# Editing a minibinder against a Bacilli GTP diphosphokinase

Target sequence: MNQWDQFLTPYKQAVDELKVKLKGMRKQYEVGEQASPIEFVTGRVKPIASIIDKANKRQIPFDRLREEMYDIAGLRMMCQFVEDIDVVVNILRQRKDFKVIEERDYIRNTKESGYRSYHVIIEYPIEHYKAKNLYWLRFRFVH

Starting minibinder, 92 residues: SLLKKLKAGKMTEDDFKKLMSQLKSADDEDAVIEKIIEAIKGQDLKTQKKTFKKMRKFFDADDNFDKLDKAAKKAKNGDELLAALKKLLAAQ

Predicted starting complex, target first:
Amino acid sequence: MNQWDQFLTPYKQAVDELKVKLKGMRKQYEVGEQASPIEFVTGRVKPIASIIDKANKRQIPFDRLREEMYDIAGLRMMCQFVEDIDVVVNILRQRKDFKVIEERDYIRNTKESGYRSYHVIIEYPIEHYKAKNLYWLRFRFVH
Amino acid sequence: SLLKKLKAGKMTEDDFKKLMSQLKSADDEDAVIEKIIEAIKGQDLKTQKKTFKKMRKFFDADDNFDKLDKAAKKAKNGDELLAALKKLLAAQ
């Protein structure tokens, strides 16, 4: 296992855990015969080449990646309506298993696109034998 | 540029690979998606479906891929195709 694989393992673990939690939330709506505010959930860890490229562009030292790069790991949440984004974001704010650090509303006001997204940065704990480490992940909500 | 080639329907497989890499490393992924969608919107439906067929080879499959891929293949117009493609690109 190389140093990149070891570095990225907790990010992949966080993505996998959060995907399960969010899909579980979506399933609770489906069992209750309610329209889910989440149409799709996916997530990924940024490719090593992309991490290196962004670190160079942002002048982030490689030994500071965990502390300074917020989107090494990301969740993608697709909603049918903008109001559904508000519902899910409010649920994220109330969760006790992680902390919301930052929220940004990206309004794409071009006549041609109409594309809008909302970004949430969370601080997610990964427990291991003698330590708890905090990892930042970026949620991107798209409708 | 890759976006100019995309608009003209002249992308090679290597070009699509580069485009997907650029999306994954972008500071503003939504802006890149927006530019991709605008470039394809200018194509007629036949060309849009050809572009989709080539581009989909480079998508990472996720839980939602089969549903969205099916929707894109069944699209009756550009708006339906681009709506499915937007979601597929957002998943990358």

The site on this GTP diphosphokinase from Bacilli centred on strands bearing Phe40, Arg44, Arg76, Met78 and Arg140. Around them lay a loop carrying Ser113 and Tyr115, another carrying Lys46 and Pro47, and helical residues including Lys23, Arg26 and Ser50. All structures and binding outcomes here were computed predictions, not measurements. Each round edited the binder's parent sequence, the best design up to that point, and was compared with it.

## Round 1: aspartate 30 to proline, alanine 91 to phenylalanine

Together, aspartate 30 to proline and alanine 91 to phenylalanine were predicted to destabilize the complex severely. The variant had no reliable pose. In the parent, Asp30 in helix 3 hydrogen-bonded to target Tyr115, Ser117 and His119 and formed a salt bridge with Arg140, while Ala91 in helix 6 grazed target Thr42, Arg76 and Met78. Proline cannot replace those bonds and phenylalanine may have been too bulky, but their effects could not be separated.

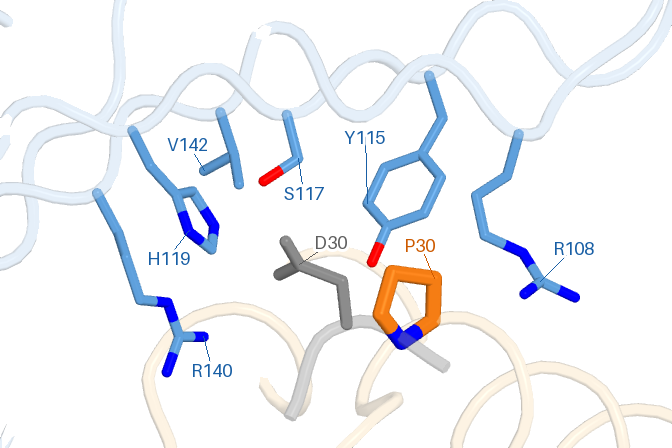
Aspartate 30 to proline, with the old side chain gray, the new one orange, and target residues including Tyr115, Ser117, His119 and Arg140 blue. Only one of the repeated predictions is pictured each time, with dashes for its possible hydrogen bonds; a bond that most other predictions lack is treated as absent in the text.

## Round 2: lysine 41 to asparagine, lysine 87 to glutamate

Following lysine 41 to asparagine and lysine 87 to glutamate, predicted binding was reduced. No dependable pose emerged. The binder's Lys41, in helix 3, had no persistent partner, whereas Lys87, in helix 6, paired with target Glu39 and rested on Met78. Placing an acid opposite Glu39 was a plausible cause, though neither edit was tested alone.

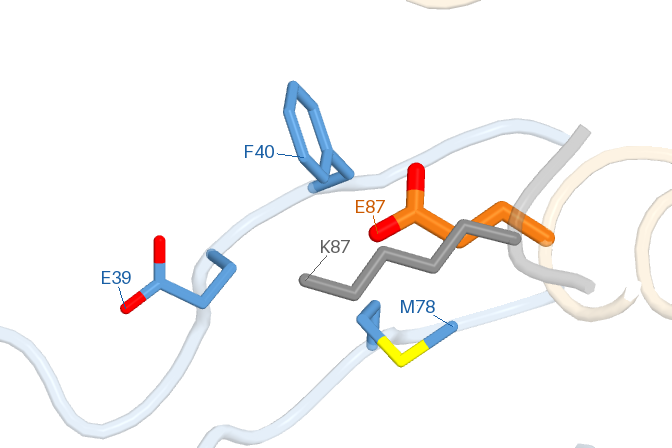
Lysine 87 to glutamate, with target Glu39, Phe40 and Met78.

## Round 3: leucine 68 to phenylalanine

Modelled binding under leucine 68 to phenylalanine was impaired. Leu68, in helix 5, had lain against target Phe40, and the variant could not be placed with confidence. The larger, stiffer ring may not have fitted the leucine's space.

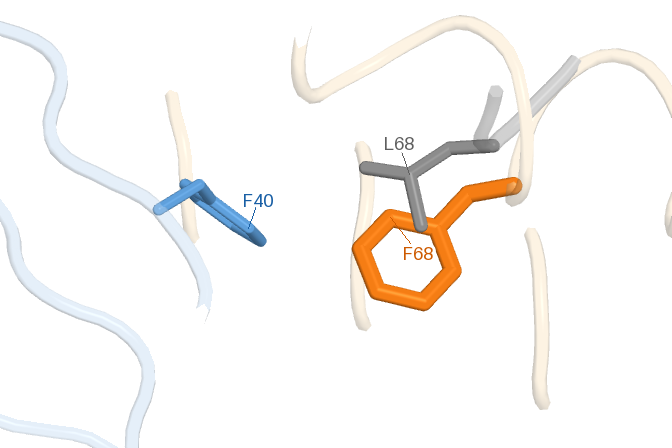
Leucine 68 to phenylalanine, beside target Phe40.

## Round 4: lysine 86 to serine

With lysine 86 to serine, the modelled complex seemed about as tightly bound. The long lysine in helix 6 had leaned on target Tyr115, which serine hardly reached. Elsewhere, binder Glu34 gained a salt bridge to target Arg108. The lysine's packing appeared dispensable, or was compensated.

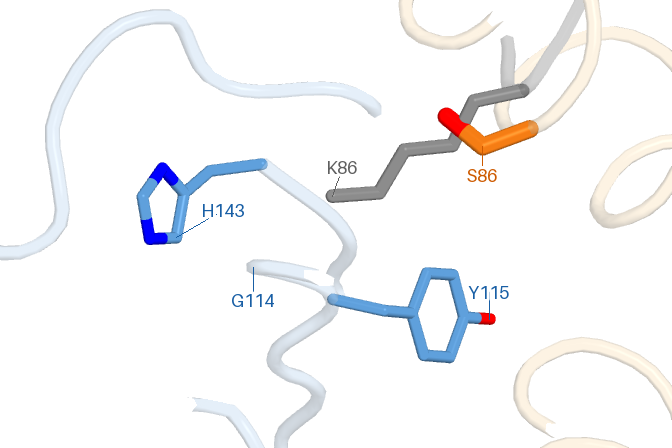
Lysine 86 to serine, with target Gly114, Tyr115 and His143.

## Round 5: alanine 90 to valine

Where alanine 90 became valine, predicted affinity was preserved. Ala90, in helix 6, had touched target Met78 and made a backbone hydrogen bond to Arg140. Valine lost that bond but packed against Arg76, Met78 and Val142. Binder Asp62 and Asp63 also lost their links to target Thr42 and Lys23, so gains and losses may have cancelled.

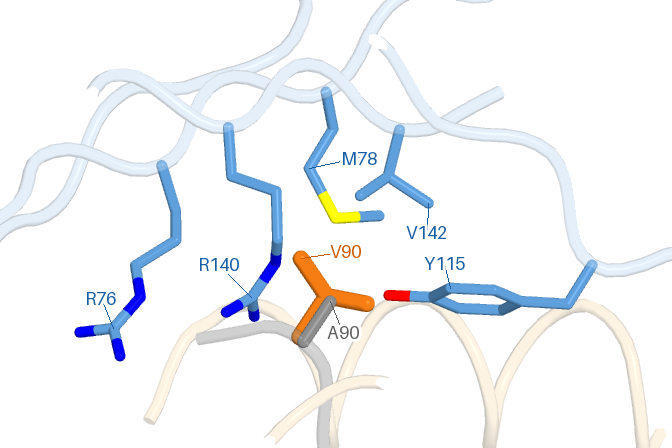
Alanine 90 to valine, with target Arg76, Met78, Arg140 and Val142.

## Round 6: glutamate 29 to glycine

Glutamate 29 to glycine was predicted to destabilize the complex greatly. Glu29, in helix 3, had formed salt bridges with target Arg44, Arg76, Arg138 and Arg140, and without it there was no credible pose. Glycine probably left this arginine cluster without a counter-charge, and may also have loosened the helix.

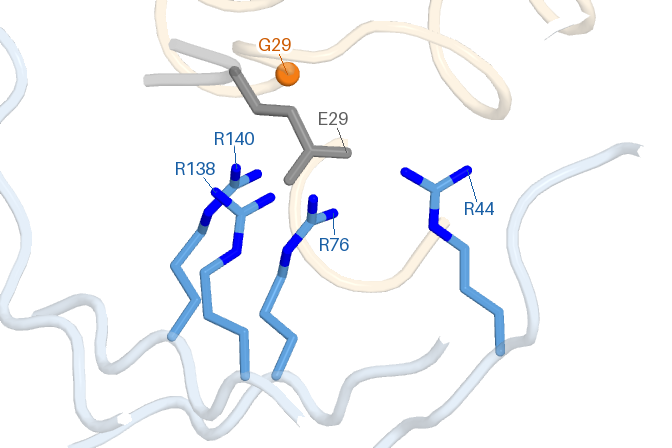
Glutamate 29 to glycine, with target Arg44, Arg76, Arg138 and Arg140.

## Round 7: alanine 91 to valine

Following alanine 91 to valine, computed binding was essentially unaltered. Alanine had only brushed the target's strands, while valine settled against Phe40, Thr42, Arg76 and Met78. Binder Ile37, Asp63 and Phe65 also reached target Tyr115, Arg26 and Phe40, respectively. A small branched side chain evidently fitted, but the contacts did not explain the lack of benefit.

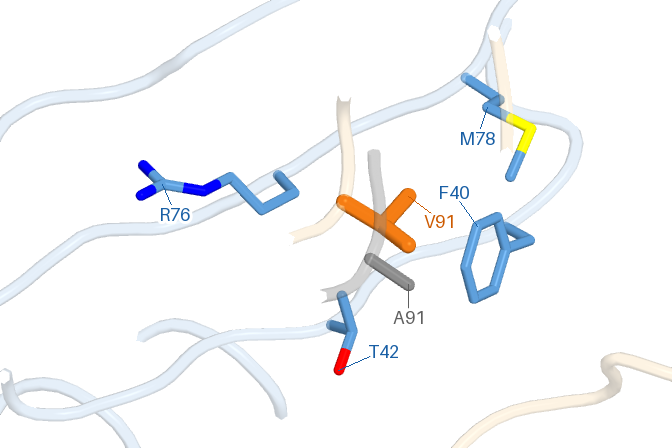
Alanine 91 to valine, with target Phe40, Thr42, Arg76 and Met78.

## Round 8: glutamate 38 to asparagine

Predicted binding under glutamate 38 to asparagine was preserved. Neither side chain at this helix 3 position held a lasting contact with the target, which probably explained the tolerance. The starting design remained the parent.

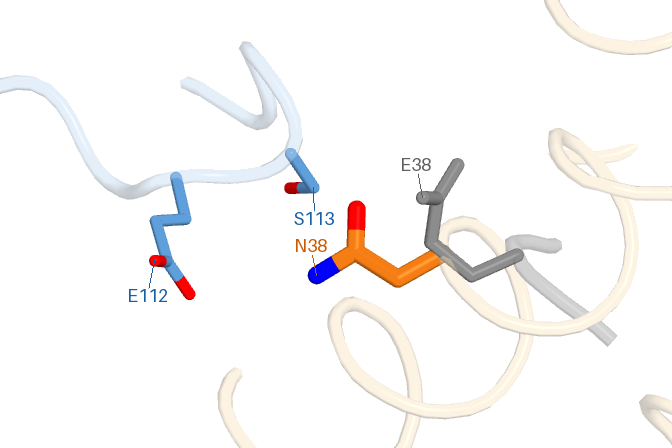
Glutamate 38 to asparagine, with target Glu112 and Ser113.

## Round 9: phenylalanine 65 to tyrosine

With phenylalanine 65 to tyrosine, the modelled complex seemed far more tightly bound. Phe65, in helix 5, had no consistent target contact, but tyrosine lay against target Phe40. Binder Glu29 added a salt bridge to target Lys46, Ile37 met Tyr115 and Glu38 met Ser113, while Asp63 lost target Lys23.

The hydroxyl may have favored a ring position suited to aromatic packing. However, similar Phe40 and Tyr115 contacts had appeared in round 7 without benefit, so they did not fully account for the gain. Tyr65 was carried forward.

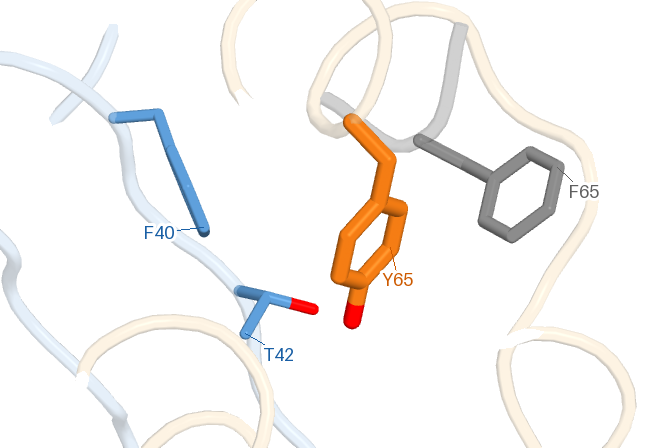
Phenylalanine 65 to tyrosine, with target Phe40 and Thr42.

## Round 10: serine 25 to tyrosine

Where serine 25 became tyrosine, predicted affinity fell sharply. Ser25, in helix 2, had skimmed target Ser50, Asp53, Lys54 and Lys57. The variant had no trustworthy pose, suggesting that this parent could not readily seat a large ring against that target helix.

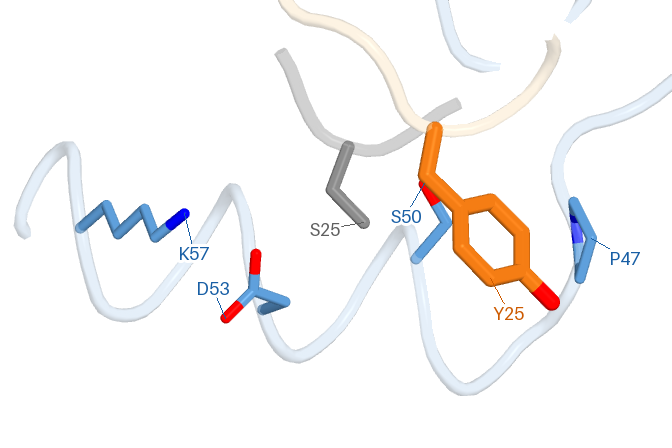
Serine 25 to tyrosine, with target Pro47, Ser50, Asp53 and Lys57.

## Round 11: lysine 24 to leucine, alanine 90 to methionine

Lysine 24 to leucine with alanine 90 to methionine was predicted to destabilize the complex severely. Lys24, in helix 2, had rested on target Pro47 and made a backbone hydrogen bond to Lys46. Ala90 had sat against target Tyr115 and Val142, its backbone bonded to Arg140. Methionine may have crowded that spot, but with no settled pose and both edits present, the cause stayed open.

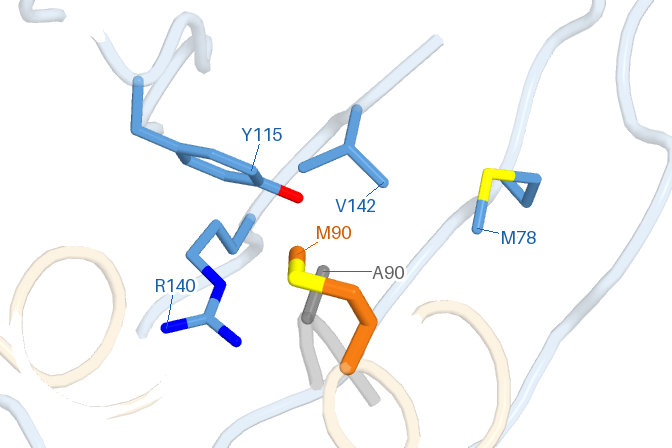
Alanine 90 to methionine, with target Met78, Tyr115, Arg140 and Val142.

## Round 12: lysine 24 to glutamate

Following lysine 24 to glutamate, predicted binding was reduced. Glutamate kept the backbone bond to target Lys46 and the packing against Pro47, and binder Ser25 gained contact with target Ser50. Farther away, binder Asp30 lost its hydrogen bond to target Tyr115, and Glu34 and Ile37 lost their packing against that ring. The cost may have come from a shift of helix 3 in this parent.

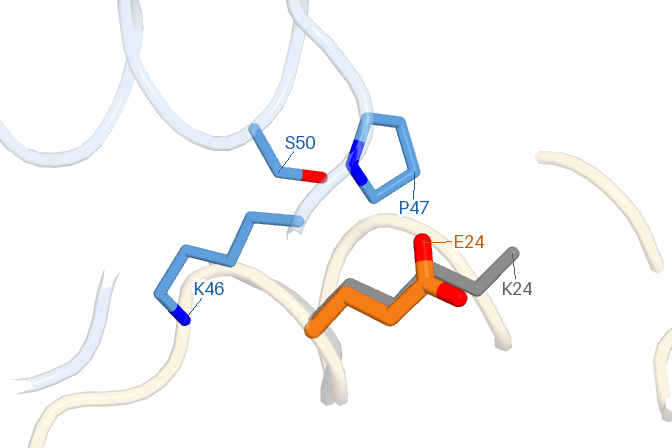
Lysine 24 to glutamate, with target Lys46, Pro47 and Ser50.

## Round 13: asparagine 64 to glutamate

Modelled binding under asparagine 64 to glutamate was improved. Asn64, in helix 5, had touched target Phe40 and hydrogen-bonded to the backbone of Val41. Glutamate kept both interactions and added salt bridges to target Lys23 and Arg26. Its charge and reach apparently outweighed the loss of binder Lys24's bond to target Lys46 and of Leu68's contact with Phe40. Glu64 joined Tyr65 in the parent sequence.

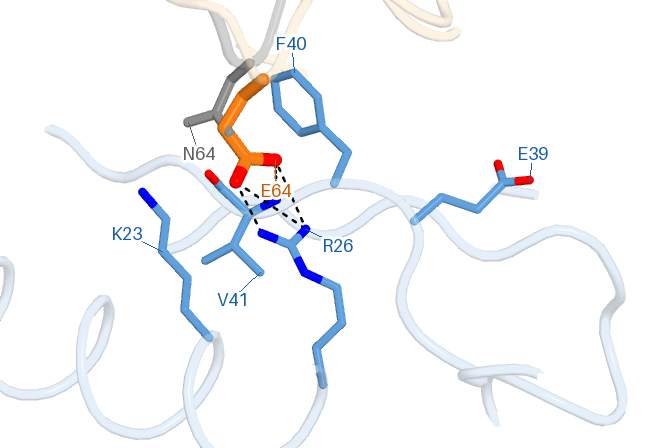
Asparagine 64 to glutamate, with target Lys23, Arg26, Phe40 and Val41.

## Round 14: lysine 86 to methionine

With lysine 86 to methionine, the modelled complex seemed just as tightly bound. Methionine retained the lysine's packing against target Tyr115 and also touched Gly114. As with serine, removing the charge appeared to matter little, and Lys86 stayed.

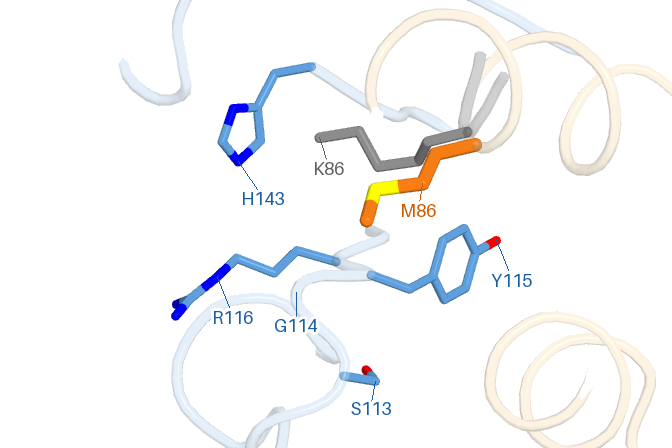
Lysine 86 to methionine, with target Gly114, Tyr115 and His143.

## Round 15: lysine 24 to glutamate, serine 25 to tyrosine

Where lysine 24 became glutamate and serine 25 became tyrosine, predicted affinity climbed. In the parent, both positions hydrogen-bonded to target Ser50, Lys24 through its backbone. Afterwards, Glu24 rested on target Pro47 and Tyr25 spread across Pro47, Ala49 and Ser50, while binder Glu34 lost contact with target Lys111.

Each edit had been unfavorable alone, but in a parent lacking Glu64. The pair may have reseated helix 2 so that the ring fitted, or Glu64 may have changed what was tolerated. Neither could be credited separately, and both were carried forward.

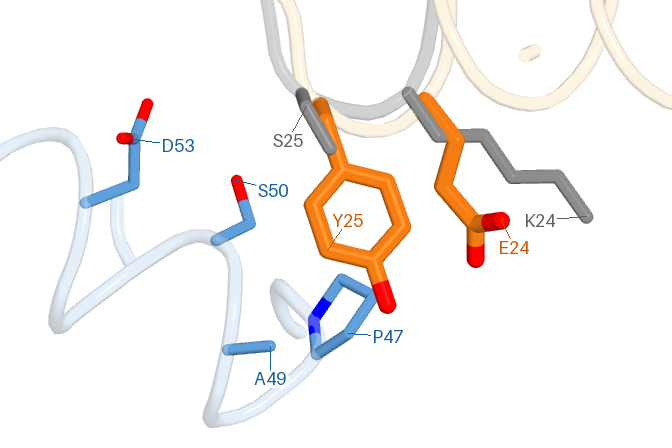
Serine 25 to tyrosine and lysine 24 to glutamate, with target Pro47, Ala49, Ser50 and Asp53.

## Round 16: glutamine 92 to arginine

Glutamine 92 to arginine was predicted to destabilize the complex. The binder's terminal residue kept its backbone hydrogen bonds to target Arg76 and Arg140. Binder Tyr25 and Glu29 gained contacts with target Asp53 and Arg138, but Lys86 lost its bond to the Gly114 backbone and Lys87 left His143. Extra positive charge near the target's arginines may have unsettled helix 6, although no direct clash appeared.

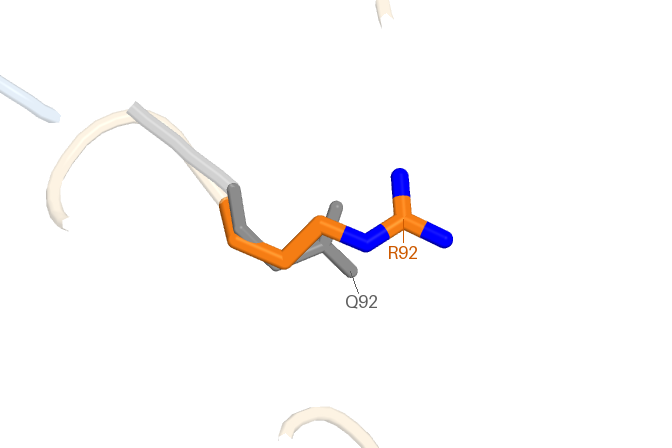
Glutamine 92 to arginine, with no target residue close enough to be drawn.

## Round 17: aspartate 30 to asparagine

Following aspartate 30 to asparagine, predicted binding was greatly reduced. No convincing pose remained. Asparagine is about the same size as aspartate, but it cannot form the salt bridge to target Arg140, and it swaps an acceptor for a donor facing Tyr115, Ser117 and His119. The carboxylate itself therefore seemed necessary, consistent with round 1.

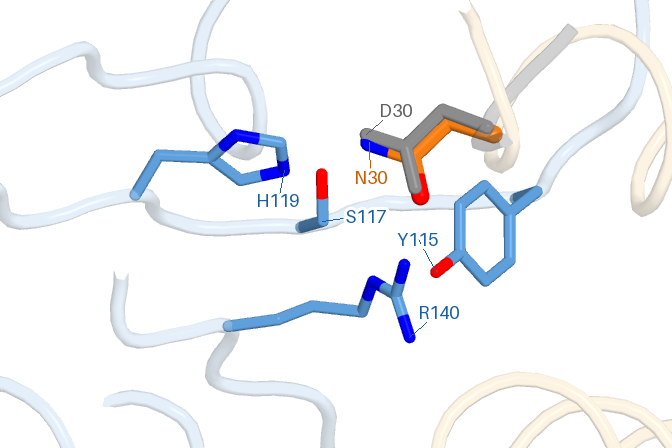
Aspartate 30 to asparagine, laid onto the earlier design's pose, with target Tyr115, Ser117, His119 and Arg140.

## Round 18: isoleucine 33 to arginine

Computed binding under isoleucine 33 to arginine was impaired. Like isoleucine, the arginine in helix 3 lay against target Tyr115, but it brought positive charge close to Arg140. Binder Glu29 lost its salt bridges to target Arg44 and Arg76, and Asp30 lost its hydrogen bond to Tyr115. Repulsion probably disturbed this network by more than new helix 2 contacts with target Ser50 and Asp53 could repay.

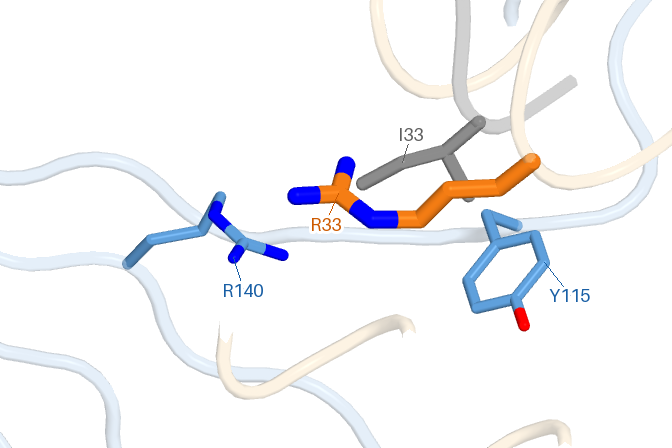
Isoleucine 33 to arginine, with target Tyr115 and Arg140.

## The final design and what the target wants

The best design came from round 15 and carried Glu24, Tyr25, Glu64 and Tyr65. Its modelled interface was confident, and it was predicted to bind far better than the start.

Final sequence: SLLKKLKAGKMTEDDFKKLMSQLEYADDEDAVIEKIIEAIKGQDLKTQKKTFKKMRKFFDADDEYDKLDKAAKKAKNGDELLAALKKLLAAQ

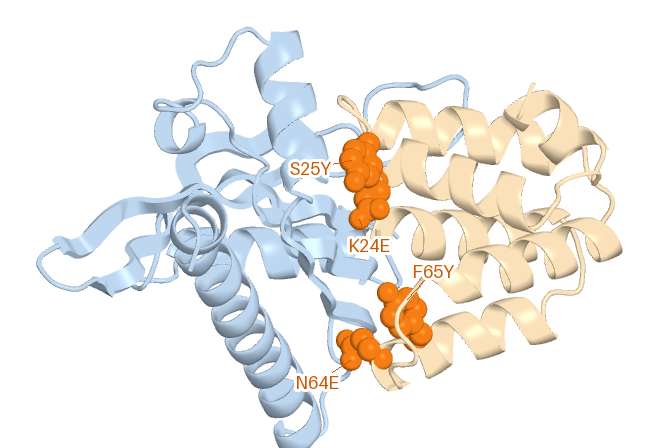
The whole final complex, with the target pale blue, the binder pale orange and the side chains that differ from the start as orange spheres.

The predictions favored acids facing the target's basic patches: binder Glu29 against Arg44, Arg76 and Arg140, Asp30 against Arg140, Tyr115, Ser117 and His119, and Glu64 near Arg26. They also favored packing against the target's exposed rings, with binder Tyr65 at Phe40 and nonpolar Ile33 and Ile37 at Tyr115. Binder Tyr25 suited the surface around target Pro47, but only in the design that also had Glu24 and Glu64.

Binder positions 38 and 86 tolerated the substitutions tried, and positions 90 and 91 accepted valine without gain. The predictions argued against removing the carboxylate at 29 or 30, placing arginine at 33 or 92, or enlarging Leu68 to phenylalanine. Less certainly, since these edits came only in pairs, they discouraged larger side chains at 90 and 91 and an acid at 87, opposite the target's Glu39.